Shaping a minibinder for a Campylobacter blaseri WG repeat protein

The target, a WG repeat-containing protein from Campylobacter blaseri, or possibly one domain of it: MANKDGEILIEPKFDFIDDFNEYGLAQIELDEKYGLINNKGEIVLEPKFDFIDSFDEYGIAQIELDEKCGLVDKTGKILIKPKFDEIDQFNENGFTVVRLDYEVGIINTKGKLVIDFGEFCLS

The starting binder, 66 residues long: QNEILVSKHKVKDDDDKDLYAYIYYVGEDENYVYLKITFRDAKTGSPVSVLLFREKKKYFKFKILQ

Structure prediction before any mutation:
């Protein structure tokens, strides 16, 4: 079992634990689902996702479940539950494109829609 | 090949600063429509940033502003 020197102490079994990144987070895998653990050994995101991307400069990573995209921050807080078809990378000012059902919206780094779906077609 | 203004939106950045987002149709190819959003400071009109992206023509409905 691990101890504080990198060994796991009586944990639920994980199939894999990755190296820690610059935020002190590592991916964990259980039954082909992915989550996140911090460098204190605390699970910050339960292994329930099909994919977790690398964290960007805002400390935000894409998560995927059932072919839908969402966002998580470096504390494990879900900013967007997996519901969008695609989420692009954030630009220098913290905006990006989200896609759902062939419509487009714009979000900020808090996961808030600042230009809602359907605003690209004015009548 | 002029860019066509589609819409204009007032938005706030992460610092609660007011910006105008101008959405342009930039062009298209066989499969995609190409779009650009320019963000400008709402008070000064100075350019702040740009988003460039494309959407599949087959499924994307897009209306030019009249």
């Amino acid at each position: 079992m691990a101890n504080k020197d990198g060994e796991i102490l009586i944990e639920p079994k994980f199939d894999f634990i990755d190296d820690f990144n610059e935020y002190g987070l590592a991916q964990i895998e259980l039954d082909e689902k992915y989550g996140l653990i911090n460098n204190k050994g605390e699970i910050v995101l339960e292994p329930k996702f099909d994919f977790i991307d690398s964290f960007d400069e805002y400390g935000i990573a894409q998560i995927e479940l059932d072919e839908k995209c969402g966002l998580v921050d470096k504390t494990g807080k879900i900013l967007i539950k997996p519901k969008f078809d695609e989420i692009d990378q954030f630009n220098e000012n913290g905006f990006t494109v989200v896609r759902l059902d062939y419509e487009v919206g714009i979000i900020n780094t808090k996961g808030k829609l600042v230009i809602d779906f359907g605003e690209f077609c004015l009548s | 090949q002029n860019e066509i203004l589609v819409s204009k939106h007032k938005v706030k950045d992460d610092d609660d600063k007011d910006l105008y987002a101008y959405i342009y149709y930039v062009g298209e190819d066989e499969n995609y429509v190409y779009l650009k959003i320019t963000f400008r400071d709402a008070k000064t009109g100075s350019p702040v940033s740009v988003l460039l992206f494309r959407e599949k023509k087959k499924y994307f409905k897009f209306k030019i502003l009249q």

The site combines strands and loops. The target's strands present greasy side chains, including Phe95, Val97, Val104 and Ile106, beside charged Arg99, while its loops supply polar Asn91 and Asn93 along with Tyr102, Ile115 and Phe120. The binder meets this surface mainly with four strands. Every structure and binding outcome here comes from computation, not experiment. Each round is compared with the reference, the best design so far, which at first is the starting binder.

1. What is the call on H9F/L51A/E55G: keep, cut or indifferent? Cut; predicted binding worsens sharply. In the reference, binder His9 lies against the target's Ile115 and Glu119, Leu51 nestles among its Asn91, Phe95, Thr96 and Ile106, and Glu55 forms a salt bridge with its Arg99. The variant cannot be placed reliably. Alanine probably leaves a hollow and glycine cannot pair with a charge, but no swap can be blamed individually.

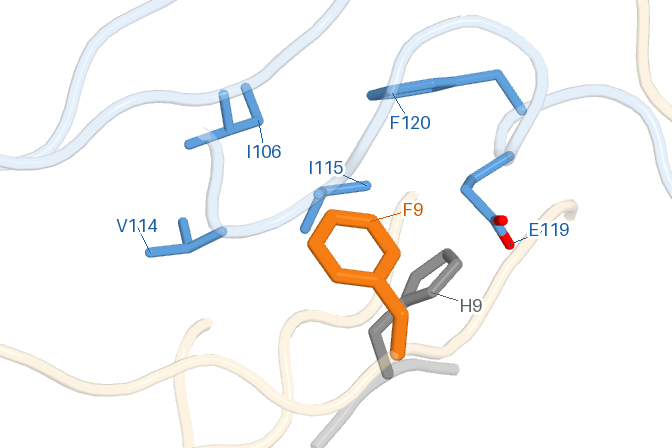
H9F, with the variant laid onto the earlier pose near target Ile115 and Glu119; close-ups show old side chains in gray, new ones in orange and target residues in blue. These views use one predicted model apiece and draw its polar contacts as dashes; some don't hold up in repeat predictions, and the text doesn't count them.

2. Does binding survive V50T/R54W intact? No, it is predicted to weaken. Binder Val50 and Arg54, both on the fourth strand, only graze the target's Asn91 and Arg99, respectively, yet the variant has no dependable pose. Such light contacts hardly explain the loss, though added polarity or bulk might disturb the strand.

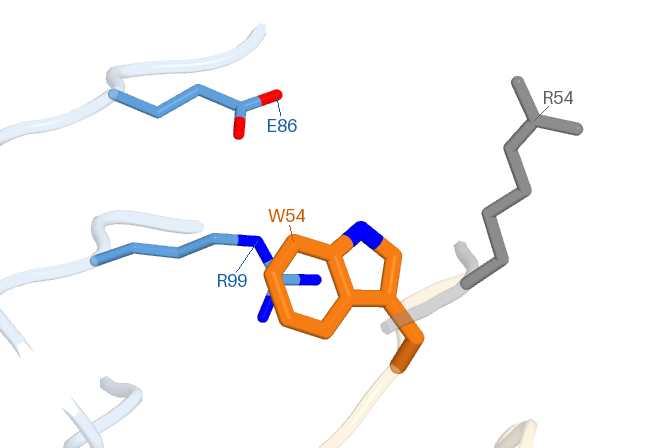
R54W with target Glu86 and Arg99.

3. What verdict does V6L/V50I earn? Neutral; predicted binding is about flat. On the binder's first strand, Leu6 rests against the target's Leu122, which valine only brushed, and Ile50 gains a backbone hydrogen bond to the target's Asn91. These added contacts bring no clear benefit, so the reference stays.

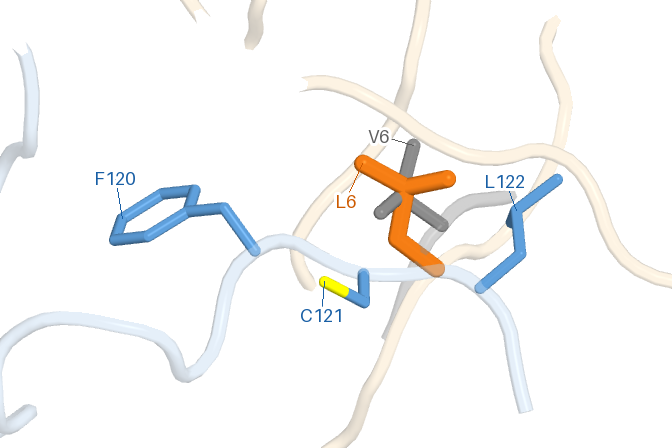
V6L with target Phe120, Cys121 and Leu122.

4. Would replacing the reference with the I23A/V48K variant improve binding? No, it is predicted to be a lateral move. On the binder's second strand, Ile23 touches the target's Ile115 and Phe120; alanine reaches only Phe120, and binder Phe53 loses touch with that ring. Lys48 skims the target's Asn93 as valine did. The full bulk of isoleucine appears dispensable, but neither swap is kept.

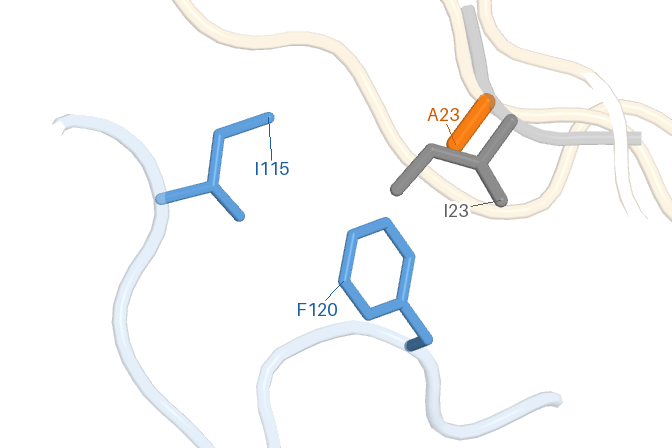
I23A with target Ile115 and Phe120.

5. Is the F53Y/F60W variant a stronger binder than the reference, or a weaker one? A weaker one, by prediction, and its pose is uncertain. Binder Phe53 sits among the target's Val97, Val104 and Phe120, and loop residue Phe60 also leans on Val104. A hydroxyl may be costly to bury in such oily surroundings, or tryptophan may be too large.

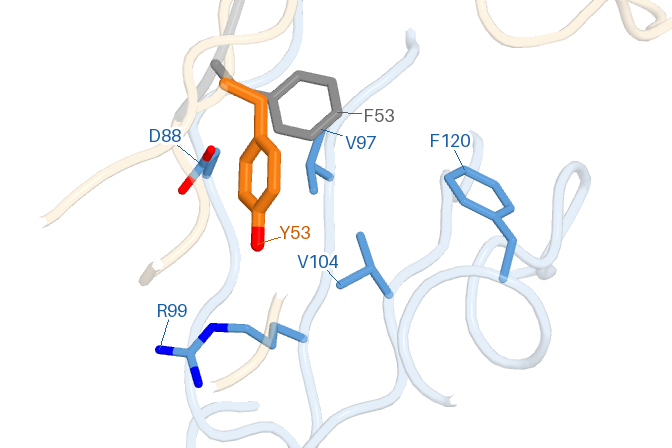
F53Y with target Asp88, Val97, Arg99, Val104 and Phe120.

6. Can the I23V variant out-bind the reference? Yes, it is predicted to, and it becomes the new reference. Binder Val23 holds on to the target's Phe120 and gives up Ile115, while binder Val50 gains a backbone hydrogen bond to the target's Asn91. Valine keeps the branched shape that suits a strand and may let the binder settle more comfortably. That bond also appeared without benefit in round 3, so it is an incomplete explanation.

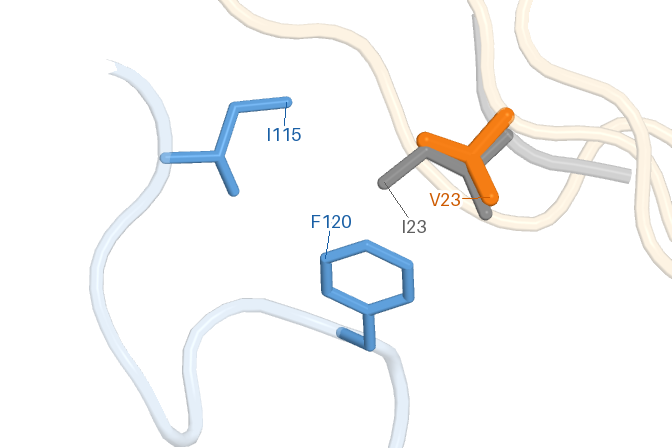
I23V with target Ile115 and Phe120.

7. Keep, cut or shrug at F39M/L51D? Cut; modelled binding worsens greatly, and no convincing pose emerges. Phe39, on the binder's third strand, meets the target's Phe95, and Leu51 lies against that same ring and the target's Ile106. Methionine gives up the aromatic pairing, and aspartate brings a charge to a greasy spot. With round 1, this suggests Leu51 matters, though it never changes alone.

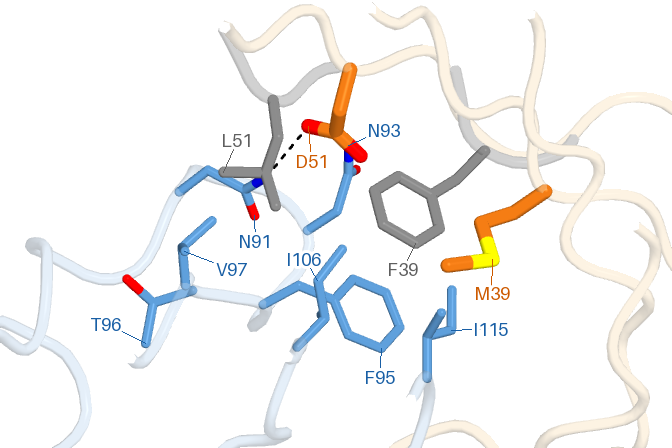
L51D and F39M with target residues including Asn91, Phe95, Thr96 and Ile106.

8. Does binding come through V6L unharmed? No, it weakens in the model. Binder Val6 now just brushes the target's Cys121, and leucine instead skims its Phe120 and Leu122 without settling against either. The contacts leave the loss unexplained. Leucine brought no net gain in round 3 either, alongside another swap on the earlier reference.

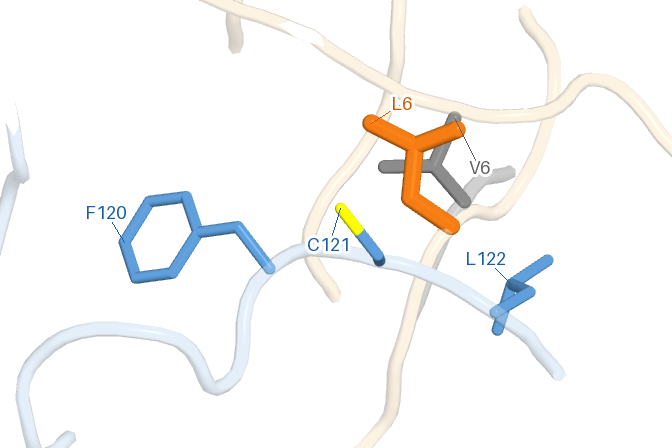
V6L with target Phe120, Cys121 and Leu122.

9. How should D13T/Y59V/F62L be judged? Unfavourably; predicted binding goes down. Binder Thr13 keeps aspartate's contact with the target's Phe95, and Val59 keeps tyrosine's with its Tyr102. Leu62 loses phenylalanine's faint touch on the target's Cys121 and Leu122. Elsewhere, binder Val11 picks up Phe95, but Val50 loses its hydrogen bond to the target's Asn91. Small losses may add up, with no clear culprit.

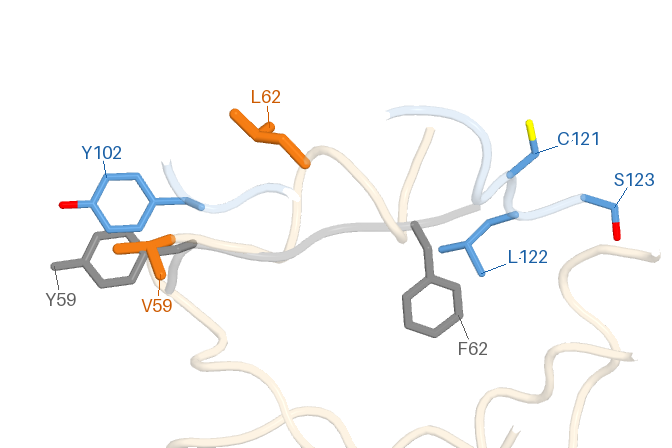
Y59V and F62L with target Tyr102, Cys121, Leu122 and Ser123.

10. Would adopting K61L/F62Y/K63R be an improvement? No, a predicted setback. In the reference, binder Lys63 lies along the target's Leu122 and Ser123, with a backbone-to-backbone hydrogen bond to Leu122. The pose shifts, Arg63 meets the target's Phe117 instead, and binder positions 61 and 62 lose their light contacts. Binder Val23 and Phe53 also reach Phe117, but Val23 and Ile37 leave the target's Phe120 and His9 leaves its Glu119. The new contacts seem poor compensation for the old.

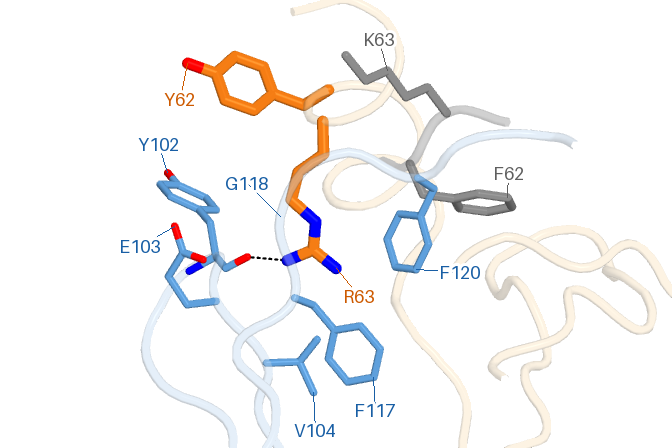
K63R and F62Y, with the old binder laid onto the new pose, near target Tyr102, Val104, Phe117 and Phe120.

11. Which describes the F39W/V48W variant, stronger or weaker? Far weaker, as modelled, with no trustworthy pose. In the reference, binder Phe39 rests on the target's Phe95 and Val48 on its Asn93. Tryptophan is much larger, and at either position it could crowd a surface that is already in contact.

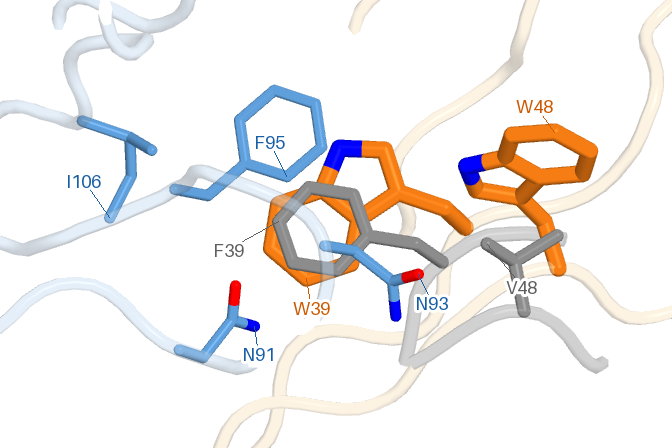
F39W and V48W with target Asn91, Asn93, Phe95 and Ile106.

12. Can the L35W variant beat the reference? Yes, by prediction, and the swap is carried forward. Leu35, on the binder's third strand, has no lasting target contact, whereas tryptophan reaches the target's Phe120 and Cys121. The pose shifts, bringing binder Val11, Asp14 and Tyr25 against the target's Phe95, Tyr58 and Leu122, respectively. The broad ring probably fills an empty space, outweighing the loss of binder Val50's hydrogen bond and Glu55's salt bridge to the target's Arg99.

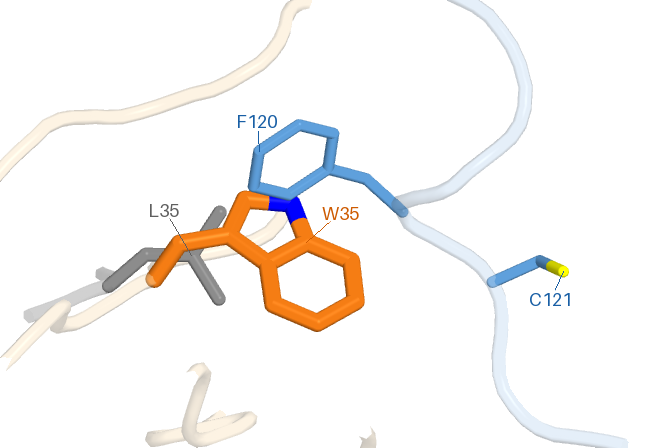
L35W with target Phe120 and Cys121.

13. Is D14V/F62Y one to keep, cut or treat with indifference? Keep; computed binding improves, and both swaps join the reference. Binder loop residue Asp14 touches the target's Tyr58 and hydrogen-bonds to its Thr109. Valine gives up Thr109, stays against Tyr58 and meets the target's Asn93, forming a backbone-to-backbone hydrogen bond with it. Binder position 62 has no steady contact before or after. An uncharged side chain fitting beside Tyr58 is the likelier cause, though the pair is not separated.

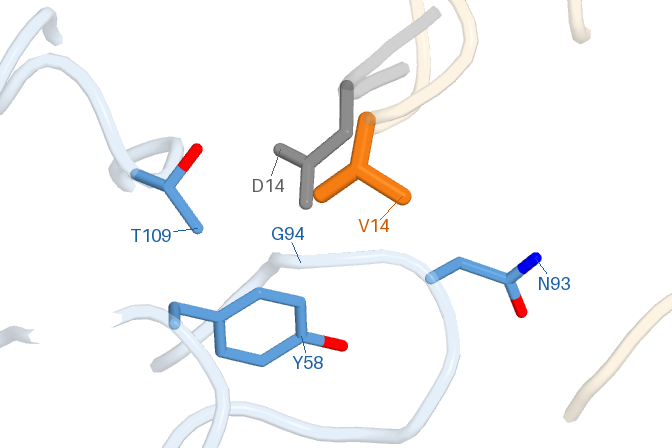
D14V with target Tyr58, Asn93, Gly94 and Thr109.

14. Is binding left intact by H9P? No, it is expected to weaken. Binder His9 contacts the target's Ile115 and Glu119, while proline retains only Ile115. Proline also lacks the backbone NH that strands use to pair, so it may distort the binder's first strand. Binder Leu51 gains contact with the target's Asn91 and Phe95, apparently too little to compensate.

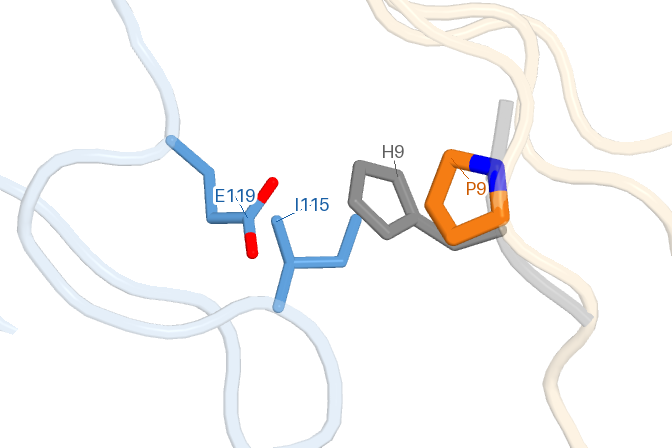
H9P with target Ile115 and Glu119.

15. What is the verdict on V48Q/Y59D/F60Y? Favourable; predicted binding goes up, and all three swaps are retained. Binder Gln48 grazes the target's Glu92 as well as the Asn93 that valine brushed, a polar setting that may suit an amide. Binder positions 59 and 60 make no steady contact in either design. Elsewhere, binder Asp13 gains a hydrogen bond to Asn93, Leu19 settles against it, and Val14 reaches the target's Thr109. The benefit may be indirect, and no single swap can claim it.

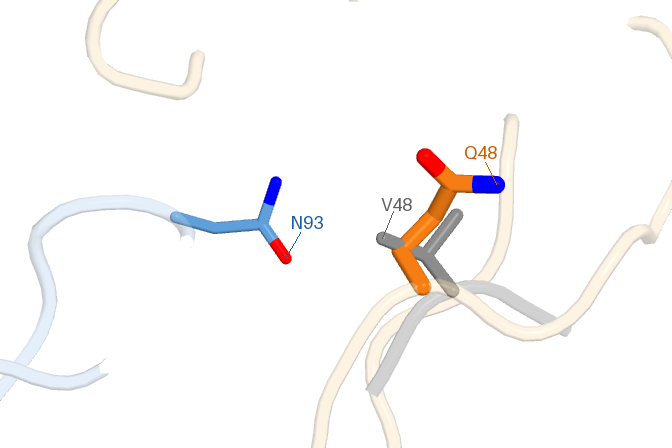
V48Q with target Asn93.

16. Would switching to the K12N variant help? No, the predicted move is sideways, and the reference stands. Position 12, on the binder's first strand, makes only glancing contact with the target's Phe95 as either lysine or asparagine. Its positive charge seems to contribute little.

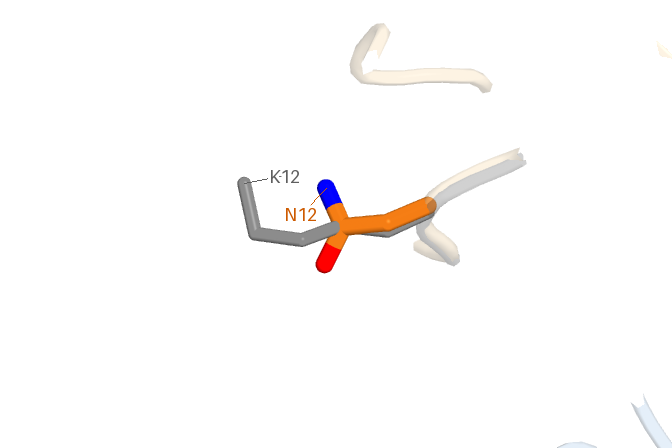
K12N, with no target residue close enough to be drawn.

17. Is the Y62M variant the stronger binder or the weaker? Neither; it is predicted to bind about equally and is not adopted. Neither tyrosine nor methionine in this binder loop holds a contact with the target, which probably explains why the ring can go.

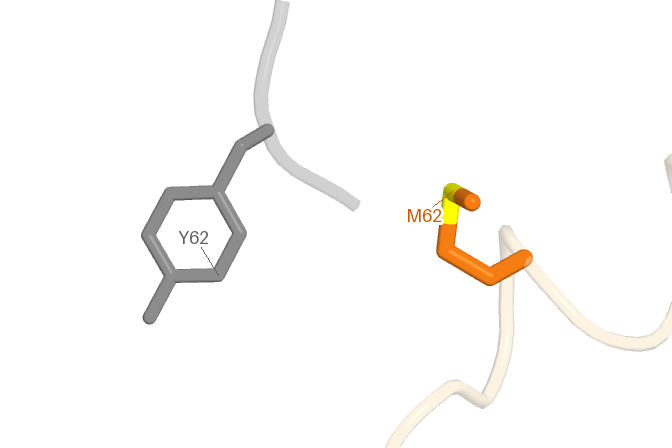
Y62M, with the old binder laid onto the new pose and no target residue close enough to be drawn.

18. Can the K58L variant outdo the reference? No, they roughly tie in the model, so lysine stays. Binder loop residue Lys58 lies against the target's Tyr102, and leucine does likewise. The ring probably needs only a stretch of hydrocarbon, which either side chain offers.

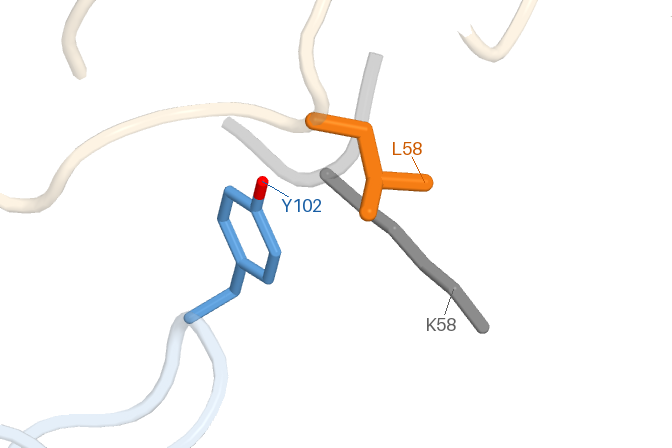
K58L with target Tyr102.

19. Keep, cut or no preference on Y25E/I37V/F39L? Cut; predicted binding falls steeply. Glu25, on the binder's second strand, loses tyrosine's contact with the target's Leu122. Val37 still touches the target's Ile106 and Phe120, and Leu39 its Phe95, but both are smaller than before. The pose shifts: binder Val14 gains the target's Asn108 and Lys110, and Ala21 its Ile115, while binder His9 loses Ile115, Val11 loses Phe95 and Asp13 loses its hydrogen bond to Asn93. Thinning the hydrophobic face while adding a charge plausibly unseats the binder.

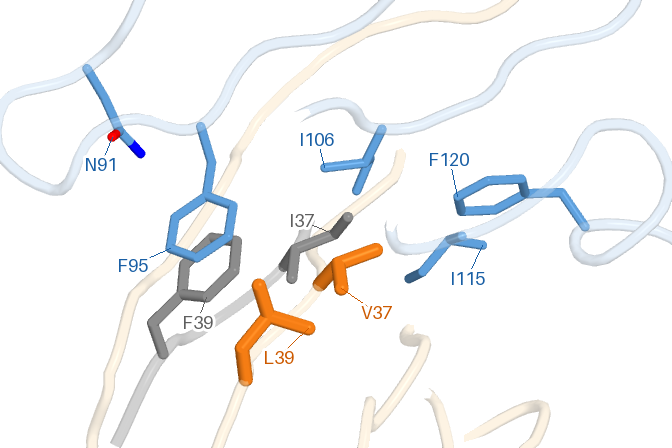
I37V and F39L with target Asn91, Phe95, Ile106, Ile115 and Phe120.

The best design overall is the reference from round 15, carrying D14V/I23V/L35W/V48Q/Y59D/F60Y/F62Y. It is predicted to bind far better than the starting binder, with a confidently modelled interface.

Its sequence: QNEILVSKHKVKDVDDKDLYAYVYYVGEDENYVYWKITFRDAKTGSPQSVLLFREKKKDYKYKILQ

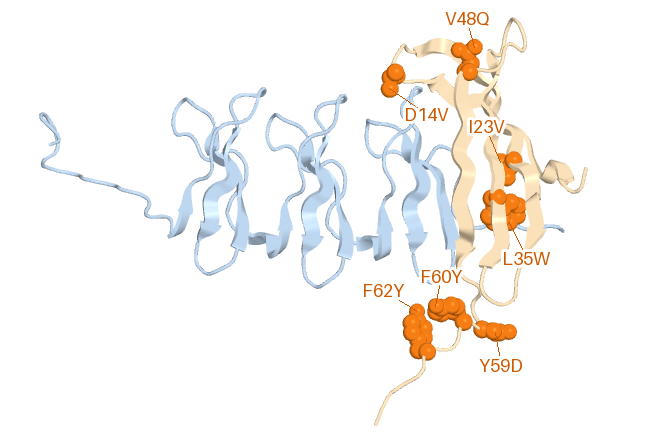
The whole final complex, with the target in pale blue, the binder in pale orange and side chains that differ from the start as orange spheres.

So what does this target want from a binder? The predictions favour a well-fitted hydrophobic face over the target's Phe95, Val97, Val104, Ile106 and Phe120, supplied by binder Ile37, Phe39, Leu51 and Phe53. Every variant altering those positions fares worse, although each carries other swaps too. Around the target's Phe120, the clearest single-swap lessons are a compact valine at binder position 23 and a broad tryptophan at 35, with Tyr25 nearby covering the target's Leu122.

At the rim, the predictions favour hydrogen bonds to the target's Asn91 and Asn93, made in the final design by the side chains or backbone of binder Asp13, Val14 and Ser49, and they favour keeping binder His9 beside the target's Ile115 and Glu119. Binder positions 12, 58 and 62 tolerate the alternatives tried singly, and the salt bridge to the target's Arg99 appears expendable. The predictions argue against proline at binder position 9 and leucine at 6 and, less directly, against shrinking the central hydrophobic side chains, placing charge among them or adding bulk where the surfaces already meet.